The target was a protein chain from terephthalate 1,2-dioxygenase of Pseudomonadota. Its binding site comprised a strand, an adjacent helix and the surrounding loops, including one near the C-terminus.

Target sequence: MSESIFEEINKFNTAYAACIDGDRLEAWPNFFTDHCLYKVTTVENYEAGRPAGLIYANSKGMLSDRISALREANIYESHRYRHLIGMPLIEDGQEVIACETAFFVSRIMRGGEISMFATGKYVDELVRTASGILIKKRVVVCDSISIDTLLAIPL

Starting minibinder, 67 residues: GEVKIMKITVVVPVEPSSKSVKEAFKKVKELAKTYKIRKFIYNTMEDPDDPSGKKVKILMEVEYEPK

Predicted complex (target, then binder):
């Protein structure tokens, strides 16, 4: 019995979260197509159609460069994330799948403190390939205008 | 102490790998010869002066203090 597109997207987002949260960041760019868009913005900017103010990458290579910088150059207080990703609201299901998915991200500092770091949604364009689902476009829309602009680990 | 903040901004073409990224890291390495680097974050942002989307702004925010 073949999986539904809903099941496929849920498995994909689960793997995405596990990759980031498990510190397998070198594999994170592999969730994307070669020519992709990854943006992090606020709900206010998103609704107004303003350019993203936080993060912008429009290729897998730029995502890989971000991870290389994180491993080789970034200096920041050690922490991890825990993503909780909701069920996708799917609009289209053919070659390009448009969907929106809510998320929460908590941050766990080395000393053990846990805080609610980000809430928001992914606004996605996903593509089905022979090897599975890949992200063509992921816009991370953060609910709070106060989100930390110095983001090291990806959302 | 005397903690200072420097922002290093470089505008580059969008490419999988860039000489400009290495050049920007070079500036941080030079600073590290004289100062203690307390925090360093690499980021990329849209260039507001390039509506075509073919360029990106590389931002490096550095907190540093005397050694």
């Amino acid at each position: 019995m073949s999986e539904s597109i809903f099941e496929e997207i849920n498995k994909f987002n689960t793997a995405y979260a596990a990759c980031i949260d498990g510190d397998r960041l070198e594999a994170w760019p592999n969730f994307f197509t070669d020519h992709c868009l990854y943006k992090v913005t606020t709900v206010e900017n998103y609704e107004a159609g303003r350019p993203a103010g936080l993060i912008y990458a429009n290729s897998k290579g730029m995502l890989s460069d971000r991870i290389s910088a994180l491993r080789e150059a970034n200096i920041y207080e050690s922490h991890r994330y825990r993503h909780l990703i909701g069920m996708p609201l799917i609009e289209d299901g053919q070659e390009v799948i448009a969907c929106e998915t809510a998320f929460f991200v908590s941050r766990i500092m080395r000393g053990g403190e846990i805080s609610m770091f980000a809430t928001g949604k992914y606004v996605d364009e996903l593509v089905r390939t022979a090897s599975g689902i890949l992200i063509k476009k992921r816009v991370v829309v953060c609910d709070s205008i106060s989100i930390d602009t110095l983001l090291a680990i990806p959302l | 102490g005397e903690v200072k903040i420097m922002k290093i901004t470089v505008v580059v073409p969008v490419e999988p790998s860039s000489k400009s990224v290495k050049e920007a890291f070079k500036k941080v390495k030079e600073l590290a010869k004289t100062y203690k680097i307390r925090k360093f974050i690499y980021n990329t942002m849209e260039d507001p002066d390039d509506p075509s989307g073919k360029k990106v702004k590389i931002l490096m925010e550095v907190e540093y203090e005397p050694k």

The binder's second strand lay across this site, forming backbone hydrogen bonds from F40 to target I75 and from T44 to target Y56. Each variant was compared with its parent, the best design up to that point, and edited positions always refer to the binder. All structures and effects on binding were computed, and none was tested experimentally.

The first variant combined F to V at position 25, in the helix, with E to R at position 61, in the third strand. The original residues touched target A73 and L150, respectively. This variant showed much better predicted binding and became the parent. V25 reached target E72 as well as A73, while R61 added a hydrogen bond to the target's T149 backbone. Binder P16, S17 and V21 also gained contacts, perhaps because the smaller valine let the helices settle together, although neither edit was tested alone.

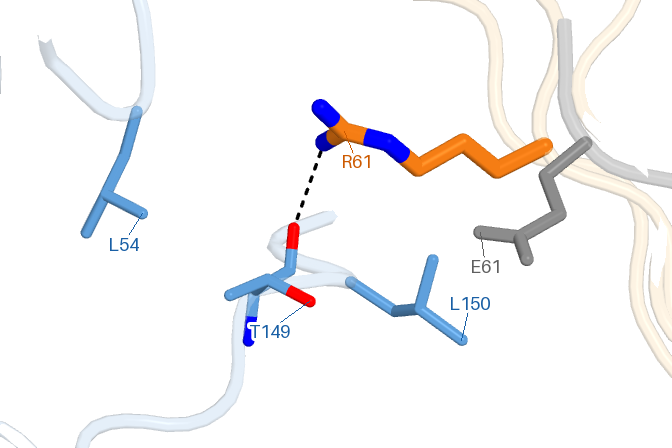
E to R at position 61 near target L54, T149 and L150, with the old side chain gray, the new one orange and target residues blue. In every panel, a dashed line is a polar contact in that particular model; the text goes by what most predictions agree on, which may be fewer bonds.

Next came V to R at position 21 and N to Y at position 43. Helical V21 rested on target D65, S68 and A69, and N43 hydrogen-bonded to target R66 and the L54 backbone. Our model suggested that these edits greatly hindered recognition. R21 formed salt bridges with target D65 and E72, and Y43 shifted to target I55, T149 and L151. These gains apparently could not replace the asparagine's hydrogen bonds and the contacts lost elsewhere.

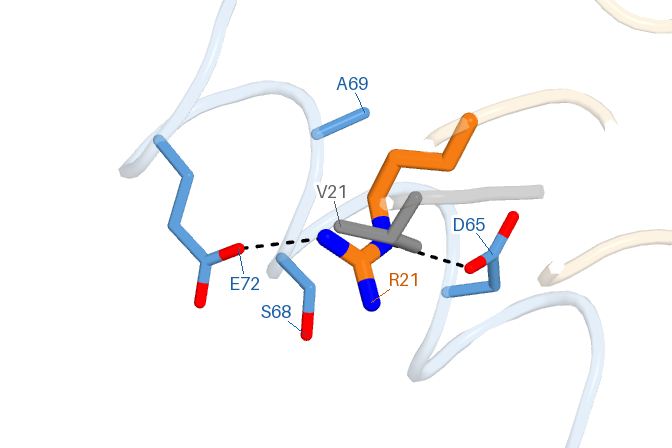
V to R at position 21, beside target D65, S68, A69 and E72.

V to I at position 28 and M to Y at position 45 altered a helix contact with target A73 and a strand contact with target L54. The model indicated a weaker interface. I28 only grazed target I75, and Y45 scarcely met target G53, L54 and Y56, suggesting that the bulkier side chains fitted poorly.

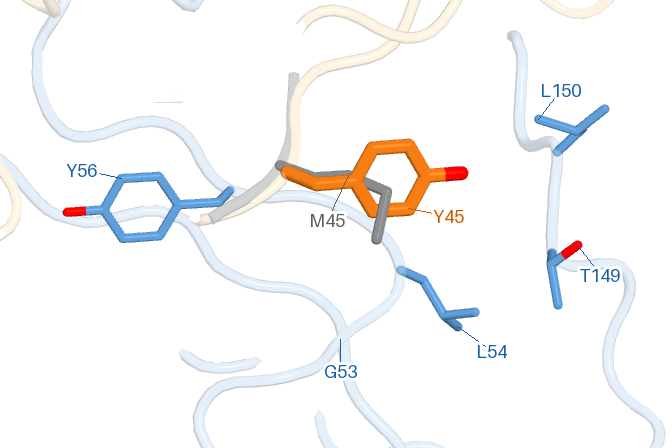
M to Y at position 45, with target G53, L54 and Y56.

I to S at position 41 was paired with K to L at position 54. I41 lay against target Y76 and A152, whereas the binder's loop residue K54 brushed target N58. With these edits applied, predicted binding was sharply reduced. No reliable bound arrangement emerged, so loss of the isoleucine's hydrophobic packing was only a plausible explanation.

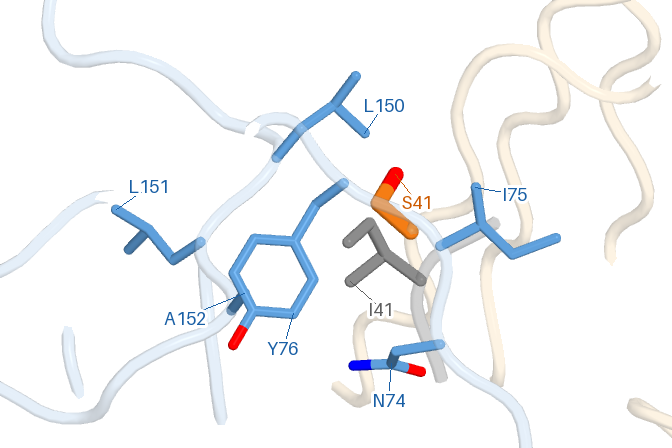
I to S at position 41, overlaid on the parent's pose near target Y76, L150 and A152.

Another variant carried Y to D at position 42 and N to D at position 43. Y42 leaned on target R66 and A69 and hydrogen-bonded through its backbone to target N74, while N43 bridged target L54 and R66. The edits likely made a far looser binder. The complex could not be modeled confidently. Despite the nearby target arginine, adjacent carboxylates may have been costly to bury, and they offered neither a ring nor a side-chain hydrogen-bond donor.

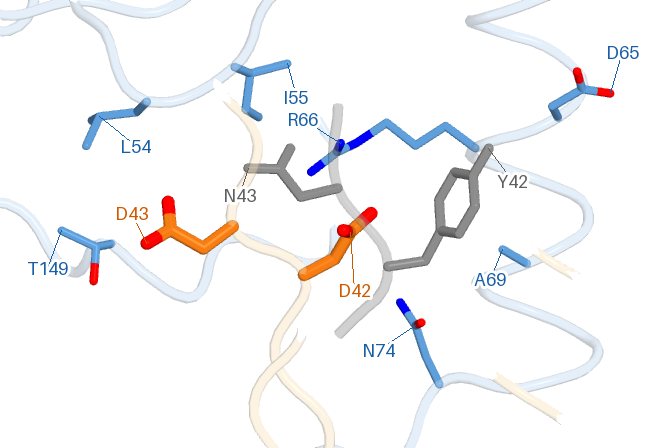
Y to D at position 42 and N to D at position 43, overlaid on the parent's pose near target L54, R66 and A69.

K to G at position 19, a loop site without stable target contact, accompanied M to L at position 45, which touched target L54. This variant showed better predicted binding and became the parent. L45 kept that contact, binder V14 gained target N58 and M62, and the binder's G53 backbone bonded to target N58, while binder P16 and S17 lost contacts. Glycine may have let the loop rearrange, or leucine may have packed with less loss of flexibility than methionine.

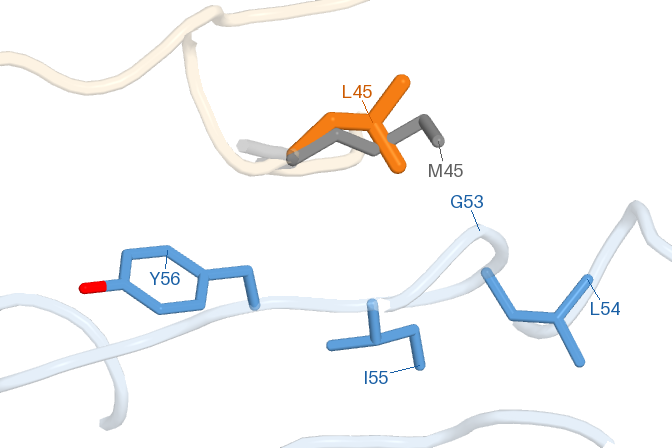
M to L at position 45, beside target G53, L54, I55 and Y56.

K to L at position 22 was then combined with Y to F at position 42. Helical K22 had no persistent partner, whereas Y42 lay on target R66 and A69. Our model suggested severely impaired recognition. L22 remained unengaged, F42 lost target R66, and binder N43 lost its bond to target L54. Removing the hydroxyl may have unsettled the strand.

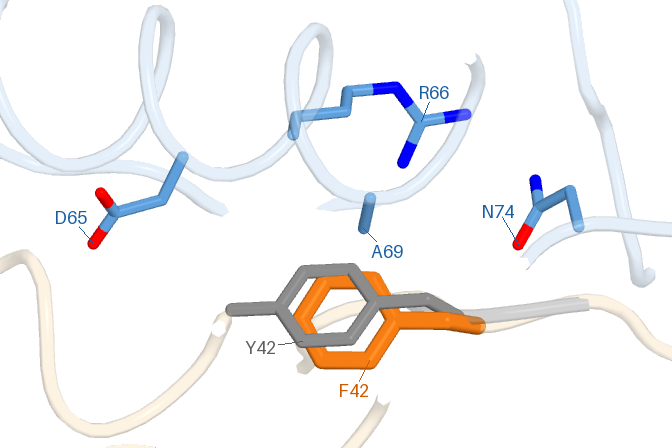
Y to F at position 42, with target D65, R66, A69 and N74.

R to T at position 38, a strand site that skimmed target I75, was also paired with Y to F at position 42. The model indicated a much weaker interface. T38 remained peripheral, while F42 kept target A69 but lost R66 and N74. The shared edit at position 42 was the likelier cause.

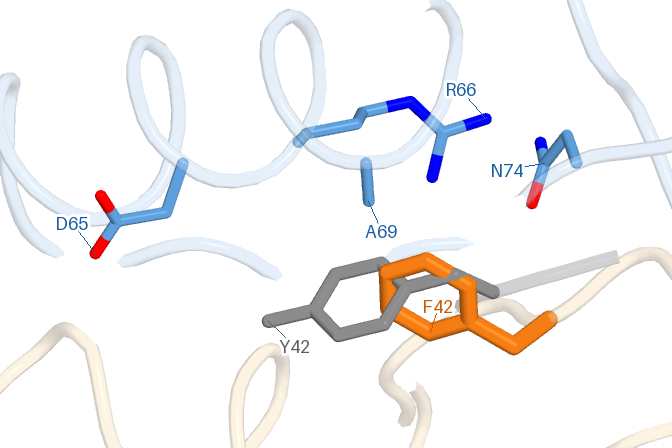
Y to F at position 42, near target R66, A69 and N74.

The next variant joined K to L at position 22 with R to T at position 38, both sites with little or no target contact. With these edits applied, binding was presumably reduced. Neither new residue gained a partner, leaving no clear structural explanation, though binder V14 lost target M62. The milder decline suggested that F42 had contributed to the preceding losses.

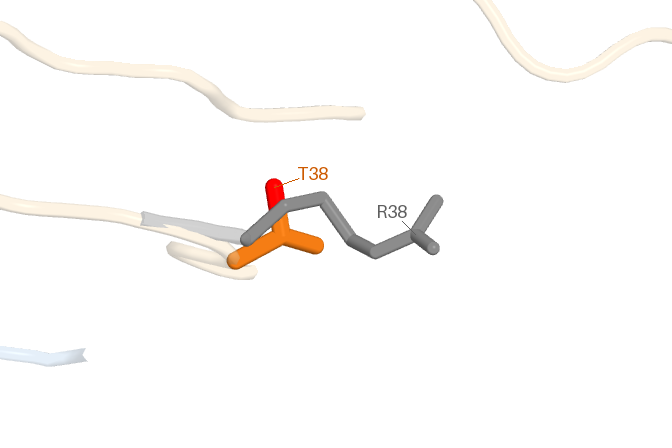
R to T at position 38, with no target residue close enough to draw.

Y to F at position 42 was next combined with R to I at position 61, where arginine touched target L150. The result was likely a much looser binder. F42 retained the tyrosine's partners, and I61 met target T149 and L150. However, binder N43 lost its bond to target L54 and binder T44 left target M62, consistent with a disturbed strand.

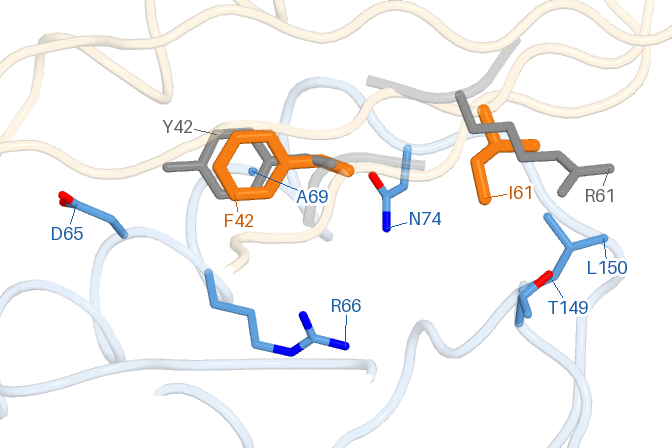
Y to F at position 42 and R to I at position 61, with target R66, A69, T149 and L150.

A to L at position 32, a helix site lacking regular target contact, also accompanied Y to F at position 42. This variant showed far poorer predicted binding. L32 found no partner, and F42 lay against target R66, A69 and N74 without the backbone hydrogen bond. Binder K29 gained target A73 as binder V21 left target S68 and A69, suggesting a shifted helix.

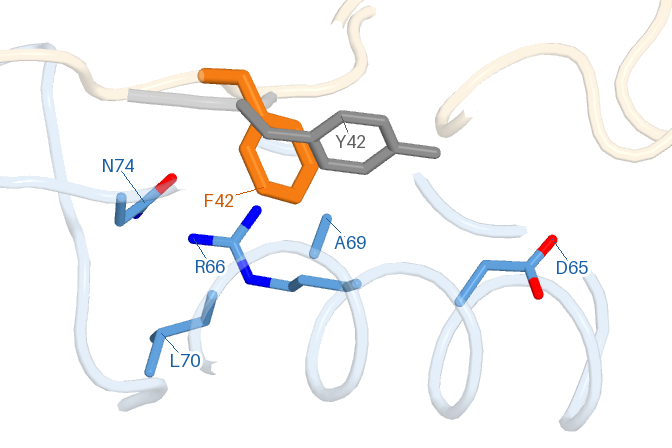
Y to F at position 42, among target R66, A69, L70 and N74.

V to L at position 14 and N to I at position 43 changed the loop contact with target N58 and M62 and the polar link to target L54 and R66. Our model suggested that recognition was strongly hindered. L14 disengaged, and I43 made only glancing contacts. An isoleucine side chain cannot hydrogen-bond, and the longer leucine may also have fitted poorly.

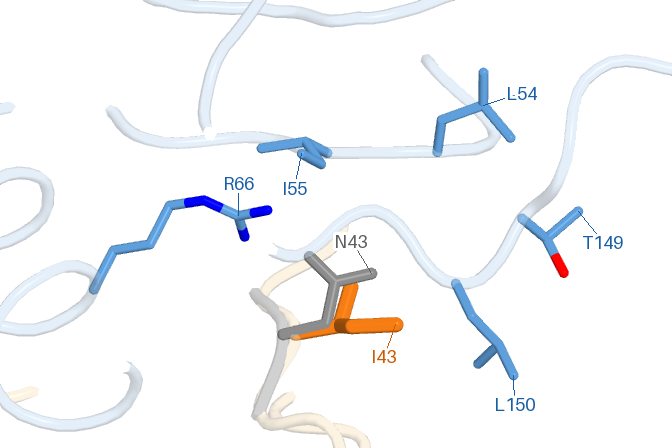
N to I at position 43, near target L54, R66, T149 and L150.

K to L at position 22, outside the interface, was paired with V to I at position 56, a third-strand contact with target M62. The model indicated a weakened interface. L22 stayed unengaged and I56 added target Y56, but binder Y42 lost target R66 and binder V14 lost target N58. The extra bulk may have displaced neighboring contacts.

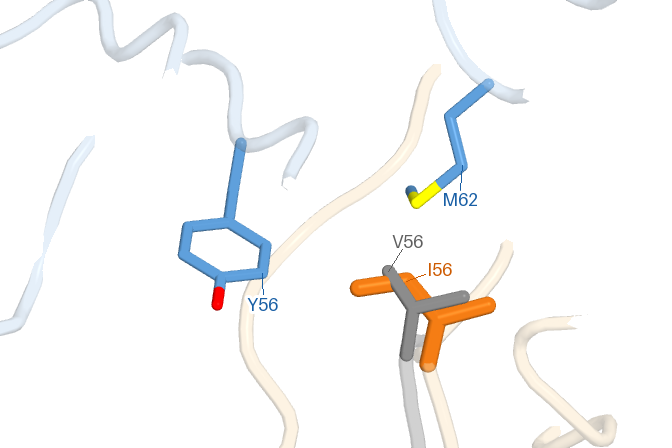
V to I at position 56, beside target Y56 and M62.

L to Q at position 31, a helix site with no lasting target contact, was combined with Y to F at position 42. With both applied, binding was expected to fall. Q31 remained unengaged, and F42 lost the backbone bond to target N74. The backbone of binder residues 20 to 22 bonded to target D65, possibly making this loss smaller than in the earlier F42 variants.

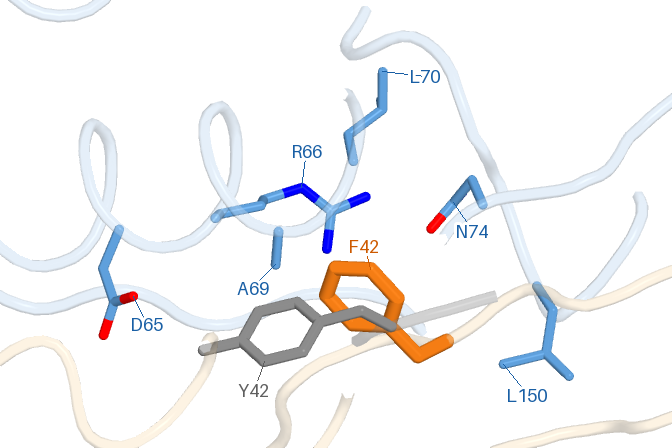
Y to F at position 42, with target D65, R66, A69 and N74.

V to L at position 28 and L to V at position 45 replaced residues resting on target A73 and L54, respectively. The edits likely made a looser binder. L28 added target I75, but V45 scarcely reached the target strand, and binder V25 lost target E72. Valine may have been too short at position 45, or leucine too bulky at position 28.

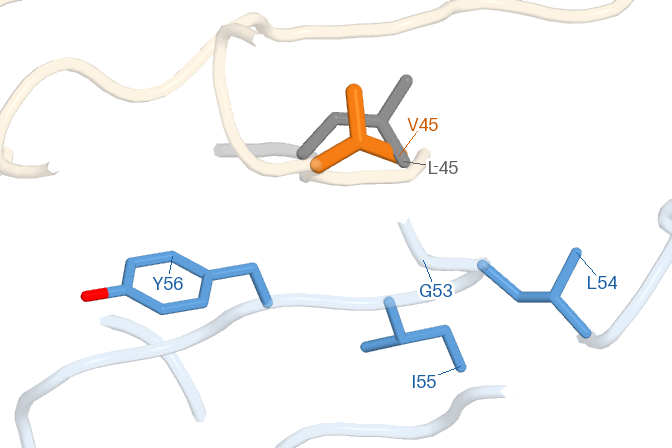
L to V at position 45, near target G53, L54 and Y56.

F to M at position 40 and I to V at position 41 altered neighbors that covered target A73 and I75, and target Y76 and L150, respectively. This variant showed much poorer predicted binding. M40 preserved the phenylalanine's partners and backbone bond, whereas V41 lost target Y76. Reduced hydrophobic coverage was a plausible cause, as with serine at position 41.

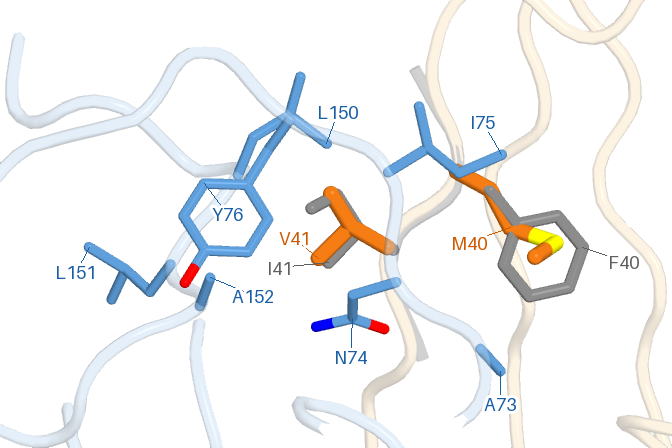
F to M at position 40 and I to V at position 41, with target A73, I75, Y76 and L150.

P to I at position 16, a loop site with no stable partner in this parent, accompanied Y to F at position 42. Our model suggested greatly diminished recognition. I16 gained no contact, F42 lost target R66, and binder V14 left target N58 and M62. A less rigid loop may have compounded the loss of the hydroxyl.

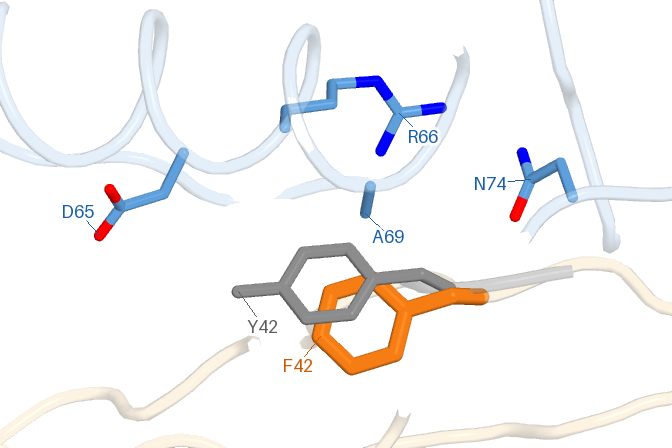
Y to F at position 42, beside target D65, R66, A69 and N74.

The best design was the sixth variant, predicted to bind far better than the start. It carried K to G at position 19, F to V at position 25, M to L at position 45 and E to R at position 61.

Final sequence: GEVKIMKITVVVPVEPSSGSVKEAVKKVKELAKTYKIRKFIYNTLEDPDDPSGKKVKILMRVEYEPK

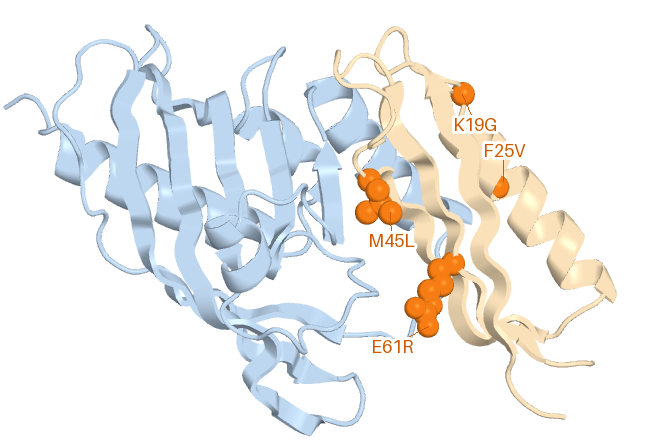
The final complex, with the target pale blue, the binder pale orange and side chains that differ from the start as orange spheres.

Overall, the predictions favored a binder strand held by backbone bonds from F40 and T44 to target I75 and Y56. Along it, they favored substantial hydrophobic side chains at positions 40 and 41, asparagine at 43 to link target L54 and R66, and leucine at 45 against target L54. Tyrosine was preferred at 42: every phenylalanine variant fared worse, although the parent's contacts revealed no specific role for the hydroxyl.

Around this strand, the predictions favored compact valines at binder positions 14, 21, 25, 28 and 56, glycine at 19, and arginine at 61 beside target L150. They disfavored shortening position 41, introducing aspartates at 42 and 43, and enlarging the valines, even where salt bridges resulted. Because all edits came in pairs, these preferences for individual positions remained inferences.